# Reading an antibody interface on a DUF4259 domain protein

A glutamate makes a good landmark on this target. It sits on a largely helical surface, and in the starting design several heavy-chain residues crowd around it, offering hydroxyl groups and backbone contacts to its negative charge. Around it lie more acidic residues, a few small nonpolar ones and, toward the light-chain side, two arginines. A binder here has to satisfy charge and cover grease at once.

The target is a DUF4259 domain-containing protein from Nocardioides, and the binder is an antibody Fv, a heavy-chain and a light-chain variable domain. Every structure and every outcome below is computed, not measured, so real experiments could show different effects on binding.

Target sequence: MSVWGTGAFENDEAAAWCDELDDHADPGDFAVRTLRTGDTPGRVVAAASWLAAGVPGVAEPVDGPSTPPITPDAETADAAVEALGAVLTDEPWFGQWADPAERAAARAYVRSVIETWETTIG

Starting design: VH: QVQLVQSGAEVKKPGASVKVSCKASGYTRTTYFMHWVRQAPGQGLEYMGWILSKSGFTNYAQKFQGRVTMTRDTSISTVYMEVRRLRSDDTAVYYCATSPLAIDVWGQGTLVTVSS VL: DIVMTQSPSSLSASVGDRVTITCRASQNIGNGLHWYQHEPGKAPKLLIYAASNLGGGVTSRFSGSGSGTDFTLTISTLQPEDFATYYCLQYVYAPYTFGGGTKVDIK

The two are predicted to dock like this:
Amino acid sequence: MSVWGTGAFENDEAAAWCDELDDHADPGDFAVRTLRTGDTPGRVVAAASWLAAGVPGVAEPVDGPSTPPITPDAETADAAVEALGAVLTDEPWFGQWADPAERAAARAYVRSVIETWETTIG
Amino acid sequence: QVQLVQSGAEVKKPGASVKVSCKASGYTRTTYFMHWVRQAPGQGLEYMGWILSKSGFTNYAQKFQGRVTMTRDTSISTVYMEVRRLRSDDTAVYYCATSPLAIDVWGQGTLVTVSS
Amino acid sequence: DIVMTQSPSSLSASVGDRVTITCRASQNIGNGLHWYQHEPGKAPKLLIYAASNLGGGVTSRFSGSGSGTDFTLTISTLQPEDFATYYCLQYVYAPYTFGGGTKVDIK
């Protein structure tokens, strides 16, 4: 599994997820199911970030899926916060960034997505 | 707006346990991080850990692992923090805190005094 | 655990002075640092979030700067109500950790 940046879509798991989303007949449902199934950290962060960009006023992340984000519902916020909370405890995931600065940035990014969900719909 | 109200002050003996409650109001959601922070007399702020209010996932600072348990009751929007096997150096004001912006909403604090 | 080294531990200054307080993290934490003001008998108050962003309702006399390991809180013109203890908090590595605090006394 490769990482090449600290953003939502700068890893192999997220890149694969974006391709699946772009091919899916119901991308909103696919993204929400990613959050609810306790999927791998890269896929969870990708899904939570893409869905957050559907909230008015939230900037779309760079290099995400080509599918435009949709307006999420209130239950999506709960799913995102729960799934991202689990990601924060996944030390093997963050261990993939060898550089301590990048590791810190990756954690901070996940924290920023959580804060977006906590403030935008809460 | 989000508000946090904590249970009242407690006086305990060494070896006892204490359970502090923190009730959230003004959230339109059922899930949020609740953080716990304490301050002993004459000391700085000390982070204890967090709980996710819906799932109950927790993360505890190493110092508190094994002595602290955080739980929740989603039906009344309340989280609890319990410290077991109290020592005199657990005397502190205990705060709960949450978002919506960057851990900016704090409870009023609960003084726990541990004395023989 | 990440150690947050805050300095100075205390200072005295006059109303109108420019005050700077620093925090140094034992590891790179990006911009993952908040600043808090704490008065005895009250809950802590968020001043600056994510190193440089002003908290809600916080006067623009407060500002934050820095990234990586070195961070600064600045009070541009000290006022009588700024008599308090100031803490940094890193929120990147669990467990989150506070600095030791800086007590600001007004001369």

Residues are numbered sequentially along each chain, not by an antibody numbering scheme. The landmark glutamate is target Glu82. Heavy-chain Thr31 and Ser55 both hydrogen-bond to it, and heavy-chain Leu52 rests against it. Nearby, heavy-chain Phe33 covers target Val81, Gly85, Leu88 and Ile114. Across the site, light-chain Tyr91, Val92 and Tyr93 lie over target Ala104, Arg107 and Arg111. Each trial below is compared with the best design so far.

## Light-chain CDR-L3 over Arg107

Trial 1 is the light-chain substitution V92L, in the middle of CDR-L3. Computed binding goes up by a large margin, and Leu92 is carried forward. Val92 touches target Ala104 and Arg107; Leu92 keeps both and adds Ala108. The likely reason is size, since leucine's longer nonpolar side chain can cover more of this surface. Heavy-chain Pro100 also gains a contact with target Glu118, some distance from the substitution.

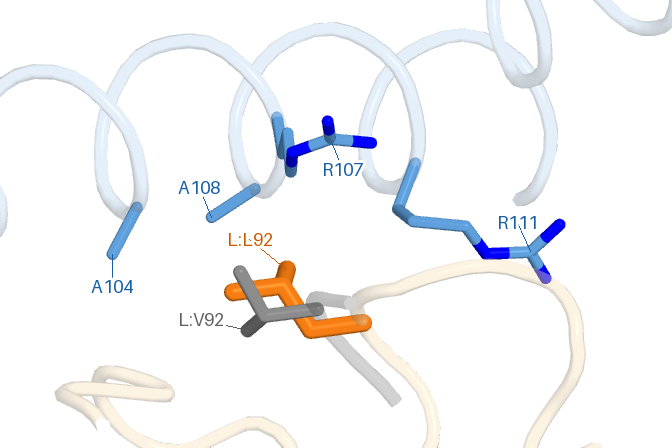
Close-up of light-chain V92L, with the old side chain in gray, the new one in orange and target residues Ala104, Arg107, Ala108 and Arg111 in blue. Dashes in these pictures mark polar contacts in a single prediction; some don't hold up in repeat predictions, and the text doesn't count them.

Trial 2 changes the neighboring light-chain residue, Y93F. The substitution is predicted to be harmless, with computed binding about level, so the best design so far keeps Tyr93. The two side chains differ only by a hydroxyl, and both rest against target Arg107. That suggests the aromatic ring matters more here than the hydroxyl. Heavy-chain Phe33 loses its contact with target Leu88 in this model, with no visible cost overall.

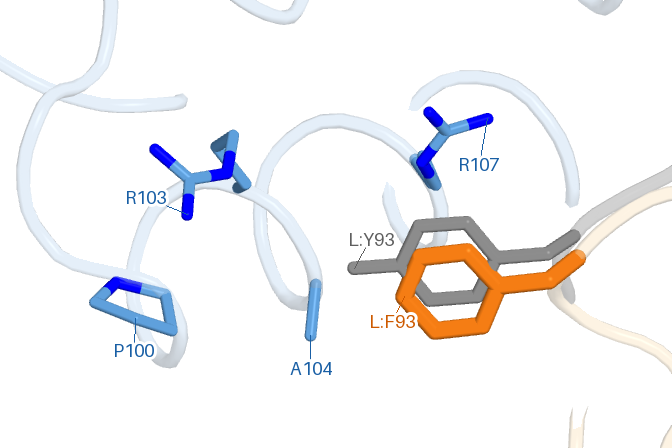
Close-up of light-chain Y93F beside target residues Pro100, Arg103, Ala104 and Arg107.

Trial 3 combines two light-chain substitutions, Y91F and L92F. Together they are predicted to be very harmful, and neither is kept. Beforehand, Tyr91 sits against target Arg111 while Leu92 covers Ala104, Arg107 and Ala108. Afterward, the model cannot place either phenylalanine reliably against the target. Phenylalanine is bulkier than leucine, so crowding at position 92 is one possible cause, but Tyr91 loses its hydroxyl in the same trial and the two effects cannot be separated.

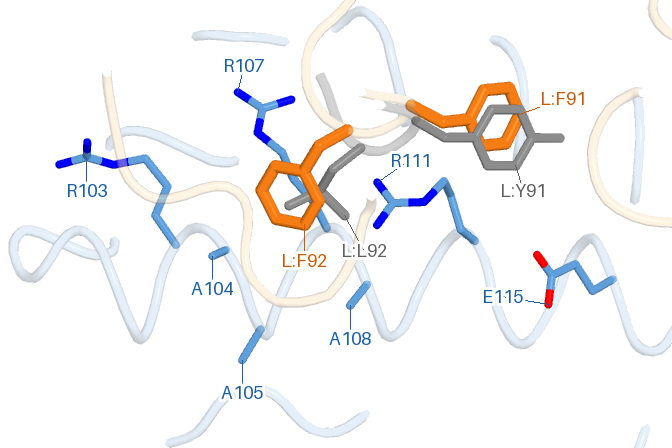
Close-up of light-chain Y91F and L92F, with target residues Arg103, Ala104, Ala105, Arg107, Ala108, Arg111 and Glu115.

## Heavy-chain CDR-H3 and light-chain CDR-L1

Trial 4 is the heavy-chain substitution S99T in CDR-H3. Computed binding stays about the same, and Ser99 remains in the best design so far. Serine and threonine both carry a hydroxyl, and each hydrogen-bonds to target Glu118. Keeping that polar group probably explains the level result. The neighboring heavy-chain Pro100 does lose its contact with Glu118, which seems to matter little here.

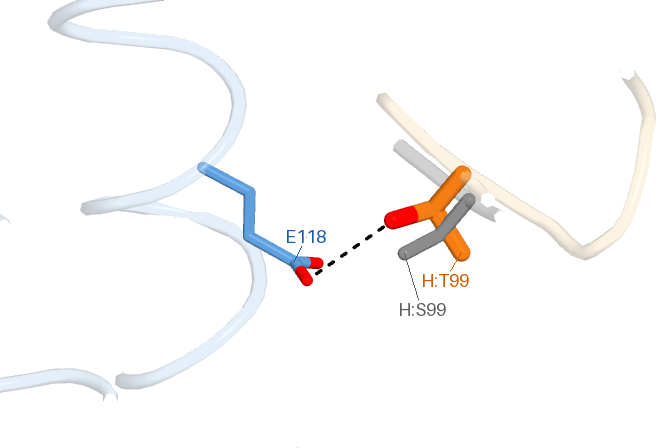
Close-up of heavy-chain S99T facing target residue Glu118.

Trial 5 turns to CDR-L1 with the light-chain substitution I29K. Computed binding goes down sharply, and the change is dropped. Ile29 makes only a marginal contact with target Ala104, while Lys29 has no dependable position in the model. Trading a nonpolar side chain for a charged one beside an alanine is plausibly unfavorable. Still, so slight an original contact does not by itself account for so large a drop.

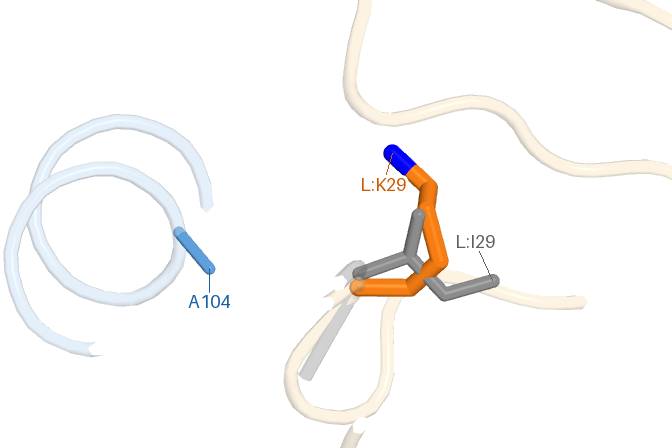
Close-up of light-chain I29K near target residue Ala104.

## Heavy-chain Phe33 and its surroundings

Trial 6 pairs heavy-chain F33L with light-chain Y91L. The pair is predicted to be very harmful, and the best design so far is unchanged. Phe33, in CDR-H1, covers target Gly85 and Leu88, and Tyr91 lies against Arg111. Once both become leucine, neither has a trustworthy placement. Each site loses an aromatic ring, which may leave the surface less well covered, but this trial cannot say which loss counts for more.

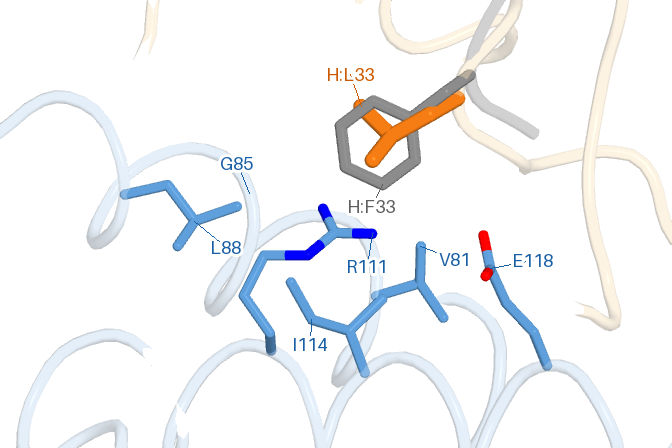
Close-up of heavy-chain F33L with target residues Val81, Gly85, Leu88, Arg111, Ile114 and Glu118.

Trial 7 joins heavy-chain S55N with light-chain Y91R. Computed binding again goes down by a large margin, and both substitutions are discarded. Ser55, in CDR-H2, hydrogen-bonds to target Glu82 through both its backbone and its side chain, and Tyr91 contacts Arg111. The model gives neither replacement a settled position. Arg91 would bring a positive charge toward the positive Arg111, a likely source of repulsion, though the change at position 55 may share the blame.

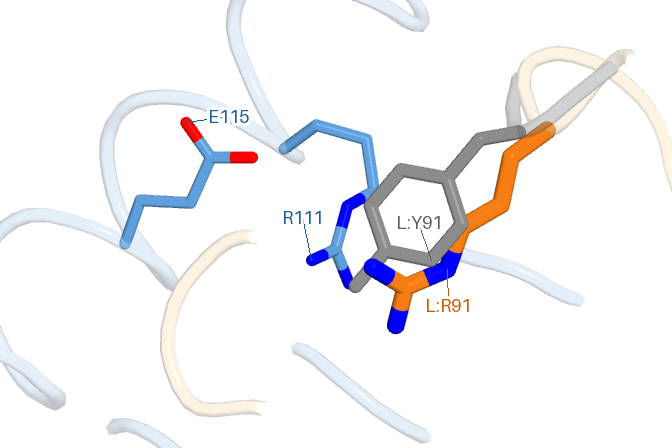
Close-up of light-chain Y91R, laid onto the earlier design's pose, with target residues Arg111 and Glu115.

Trial 8 is a single heavy-chain substitution in CDR-H1, R29S. It is predicted to be very harmful, so Arg29 stays. Arg29 lies against target Glu118, a pairing of opposite charges. Ser29 touches Ile121 instead, and heavy-chain Pro100 also loses its contact with Glu118. The simplest inference is that the design misses a positive charge beside this acidic residue.

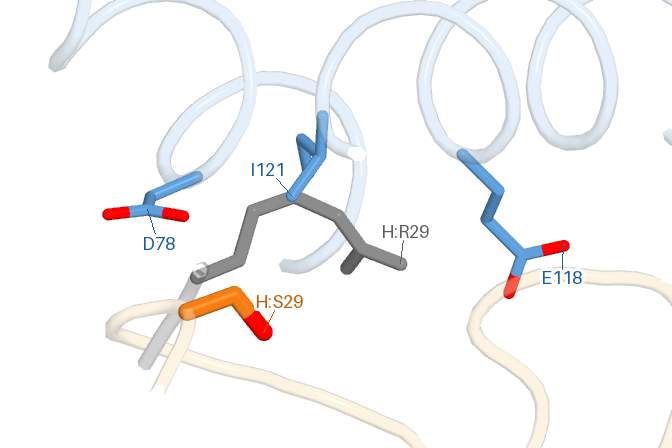
Close-up of heavy-chain R29S with target residues Asp78, Glu118 and Ile121.

Trial 9 makes two heavy-chain substitutions, F33W and W50N. Computed binding falls steeply, and neither is carried forward. Phe33 begins against target Gly85 and Leu88, and Trp50, in CDR-H2, against Thr89. Afterward, neither new side chain can be located with confidence. Tryptophan may be too large for the space phenylalanine fills, while asparagine gives up a broad aromatic surface; the trial does not tell these possibilities apart.

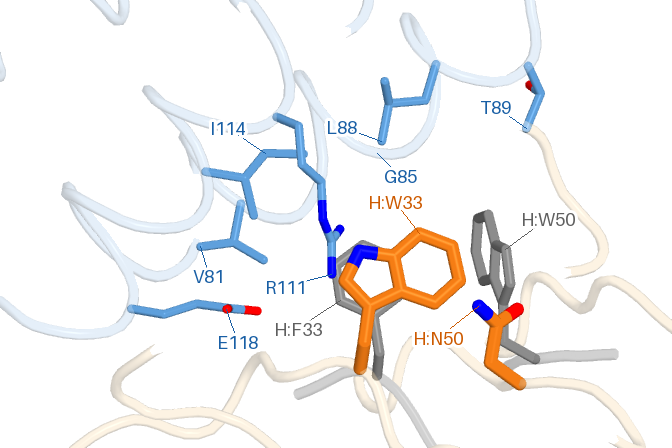
Close-up of heavy-chain F33W and W50N with target residues Val81, Gly85, Leu88, Thr89, Arg111, Ile114 and Glu118.

Trial 10 tests heavy-chain F33L alone. The substitution is predicted to be very harmful, and Phe33 is retained. Its contacts with target Gly85 and Leu88 give way to a leucine the model cannot position reliably. Leucine is nonpolar too, so the missing aromatic ring is the likely problem. This result also clarifies trial 6: F33L alone is enough for a large loss, although that does not show Y91L to be harmless.

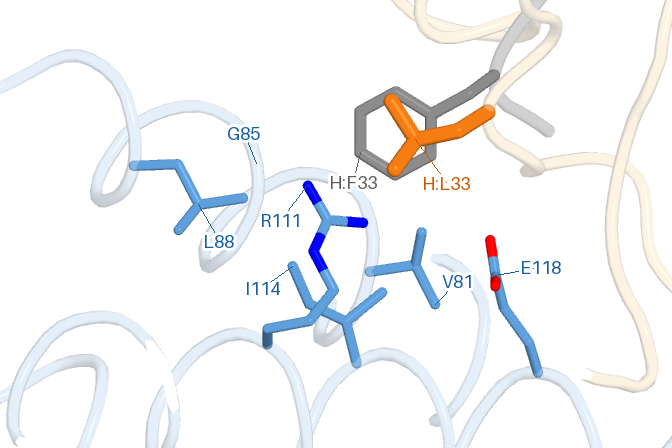
Close-up of heavy-chain F33L as a single substitution, with target residues Val81, Gly85, Leu88, Arg111, Ile114 and Glu118.

## Around Glu82 and Asp78

Trial 11 combines heavy-chain T31S in CDR-H1 with light-chain G32D in CDR-L1. Computed binding goes up, and both substitutions enter the best design so far. Thr31 touches target Asp78, Val81 and Glu82 and hydrogen-bonds to Glu82. Ser31 keeps that hydrogen bond, gives up Val81 and gains a backbone hydrogen bond to Asp78. The smaller serine may let the loop sit closer. Light-chain Gly32 has no steady contact, whereas Asp32 lies near Glu115, a pairing of like charges that does not explain a gain. The credit cannot be divided between the two.

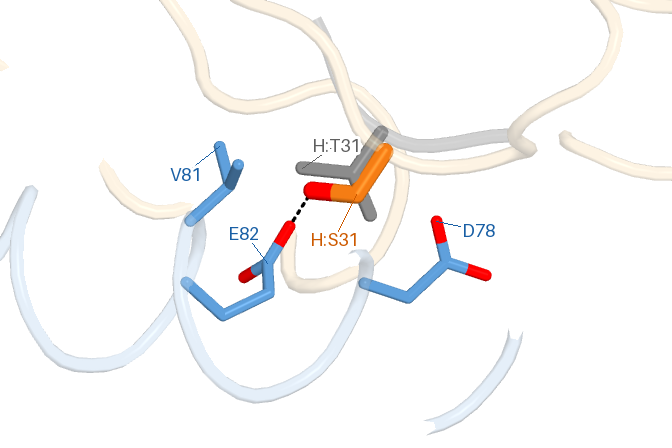
Close-up of heavy-chain T31S with target residues Asp78, Val81 and Glu82.

Trial 12 pairs heavy-chain S55N with light-chain L92I. Computed binding goes down, plainly but less drastically than in trial 7, and both are set aside. Asn55 still touches target Glu82 but loses both of Ser55's hydrogen bonds to it. Ile92 trades Ala104 for Arg111 while keeping Arg107 and Ala108. Nearby, heavy-chain Thr30 loses its backbone hydrogen bond to Asp78, and Leu52 loses Glu82 and Gly85. New light-chain contacts, from Asn28 to Ala101 and from the Tyr93 side chain to the backbone of Ala104, do not make up the difference. Weaker polar contact with Glu82 is a reasonable suspect, but L92I may contribute.

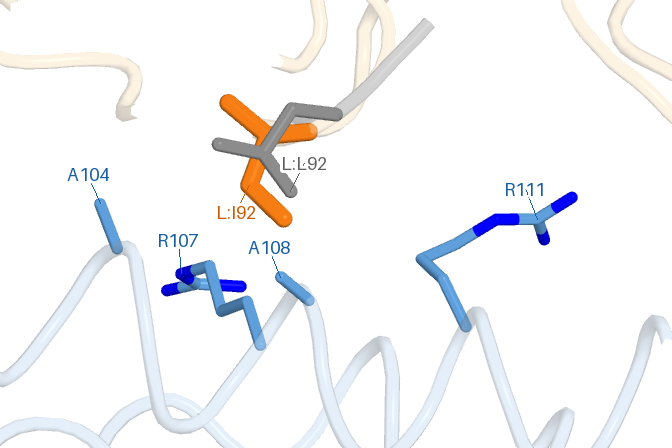
Close-up of light-chain L92I with target residues Ala104, Arg107, Ala108 and Arg111.

Trial 13 brings together heavy-chain S31T and light-chain L92R. The combination is predicted to be very harmful, so Ser31 and Leu92 remain. Ser31 loses its defined contacts with Asp78 and Glu82, Leu92 loses its nonpolar cover over Ala104, Arg107 and Ala108, and neither replacement is placed dependably. Arg92 would put a positive charge near target Arg107, so repulsion is a likely factor. Thr31 served in earlier designs, which makes it the less obvious culprit, but the trial does not isolate either change.

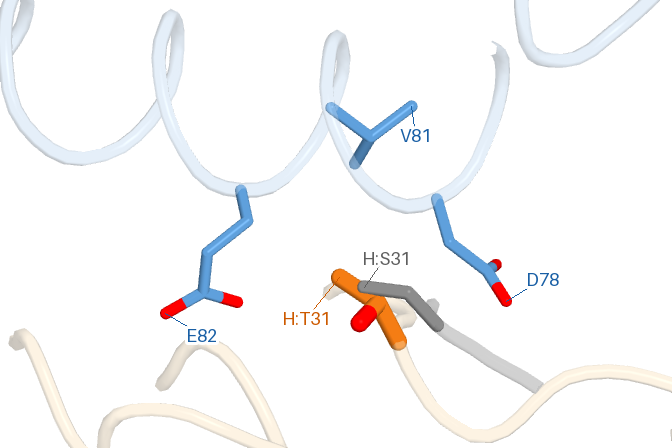
Close-up of heavy-chain S31T with target residues Asp78, Val81 and Glu82.

## Heavy-chain CDR-H2 and CDR-H3 near Ala86

Trial 14 makes two heavy-chain substitutions, F57L in CDR-H2 and I103G in CDR-H3. Computed binding goes up, and both are carried forward. Leu57 keeps Phe57's contact with target Ala86, so a smaller nonpolar side chain seems sufficient there. Position 103 has no steady target contact before or after. Other heavy-chain residues shift: Arg29 reaches Ala77, Leu101 reaches Glu115 and Ala102 reaches Glu118, while Asn59 loses Thr89. These contacts accompany the gain, but do not reveal which substitution brings it.

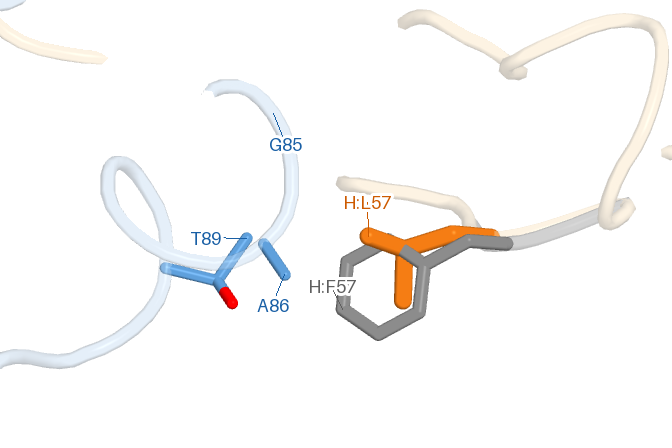
Close-up of heavy-chain F57L with target residues Gly85, Ala86 and Thr89.

## The assembled interface

The design from trial 14 is the overall best, with computed binding far above the starting design's. It carries heavy-chain Ser31, Leu57 and Gly103, and light-chain Asp32 and Leu92.

Final design: VH: QVQLVQSGAEVKKPGASVKVSCKASGYTRTSYFMHWVRQAPGQGLEYMGWILSKSGLTNYAQKFQGRVTMTRDTSISTVYMEVRRLRSDDTAVYYCATSPLAGDVWGQGTLVTVSS VL: DIVMTQSPSSLSASVGDRVTITCRASQNIGNDLHWYQHEPGKAPKLLIYAASNLGGGVTSRFSGSGSGTDFTLTISTLQPEDFATYYCLQYLYAPYTFGGGTKVDIK

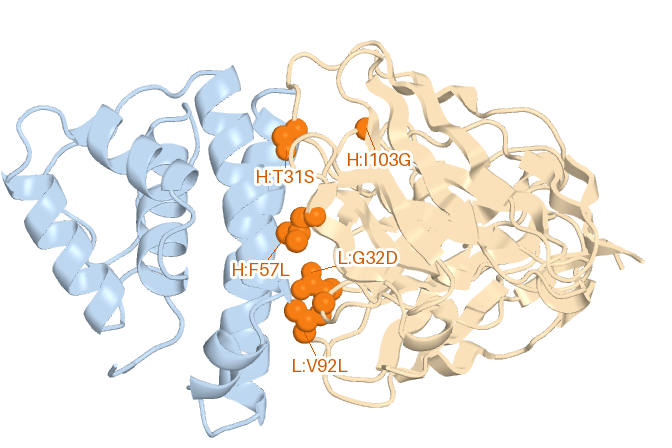
The whole final complex, with the target in pale blue, the binder in pale orange and the side chains that differ from the start shown as orange spheres.

## What this target wants from a binder

On the heavy chain, the predictions favor small hydroxyl-bearing residues facing the acidic patch. Serine at position 55 suits Glu82, and asparagine there appears only in losing pairs. Position 31 accepts serine or threonine, with serine in the best design, and position 99 accepts either beside Glu118. Arginine at position 29 is worth keeping, since its loss alone is costly.

Phenylalanine at heavy-chain position 33 is the clearest nonpolar anchor. Leucine fails there on its own, and tryptophan fails in company with W50N, so Trp50 is best left alone too. Position 57 needs only a nonpolar side chain over Ala86.

On the light chain, leucine at position 92 is favored over valine by a direct comparison. Phenylalanine, isoleucine and arginine all do worse there, though always alongside another change. Tyrosine at position 91 is the cautious choice for the same reason, while position 93 tolerates tyrosine or phenylalanine. Isoleucine at position 29 should not become lysine. Above all, the predictions advise against adding positive charge near Arg107 and Arg111, while the benefit of Asp32 near Glu115 remains unproven on its own.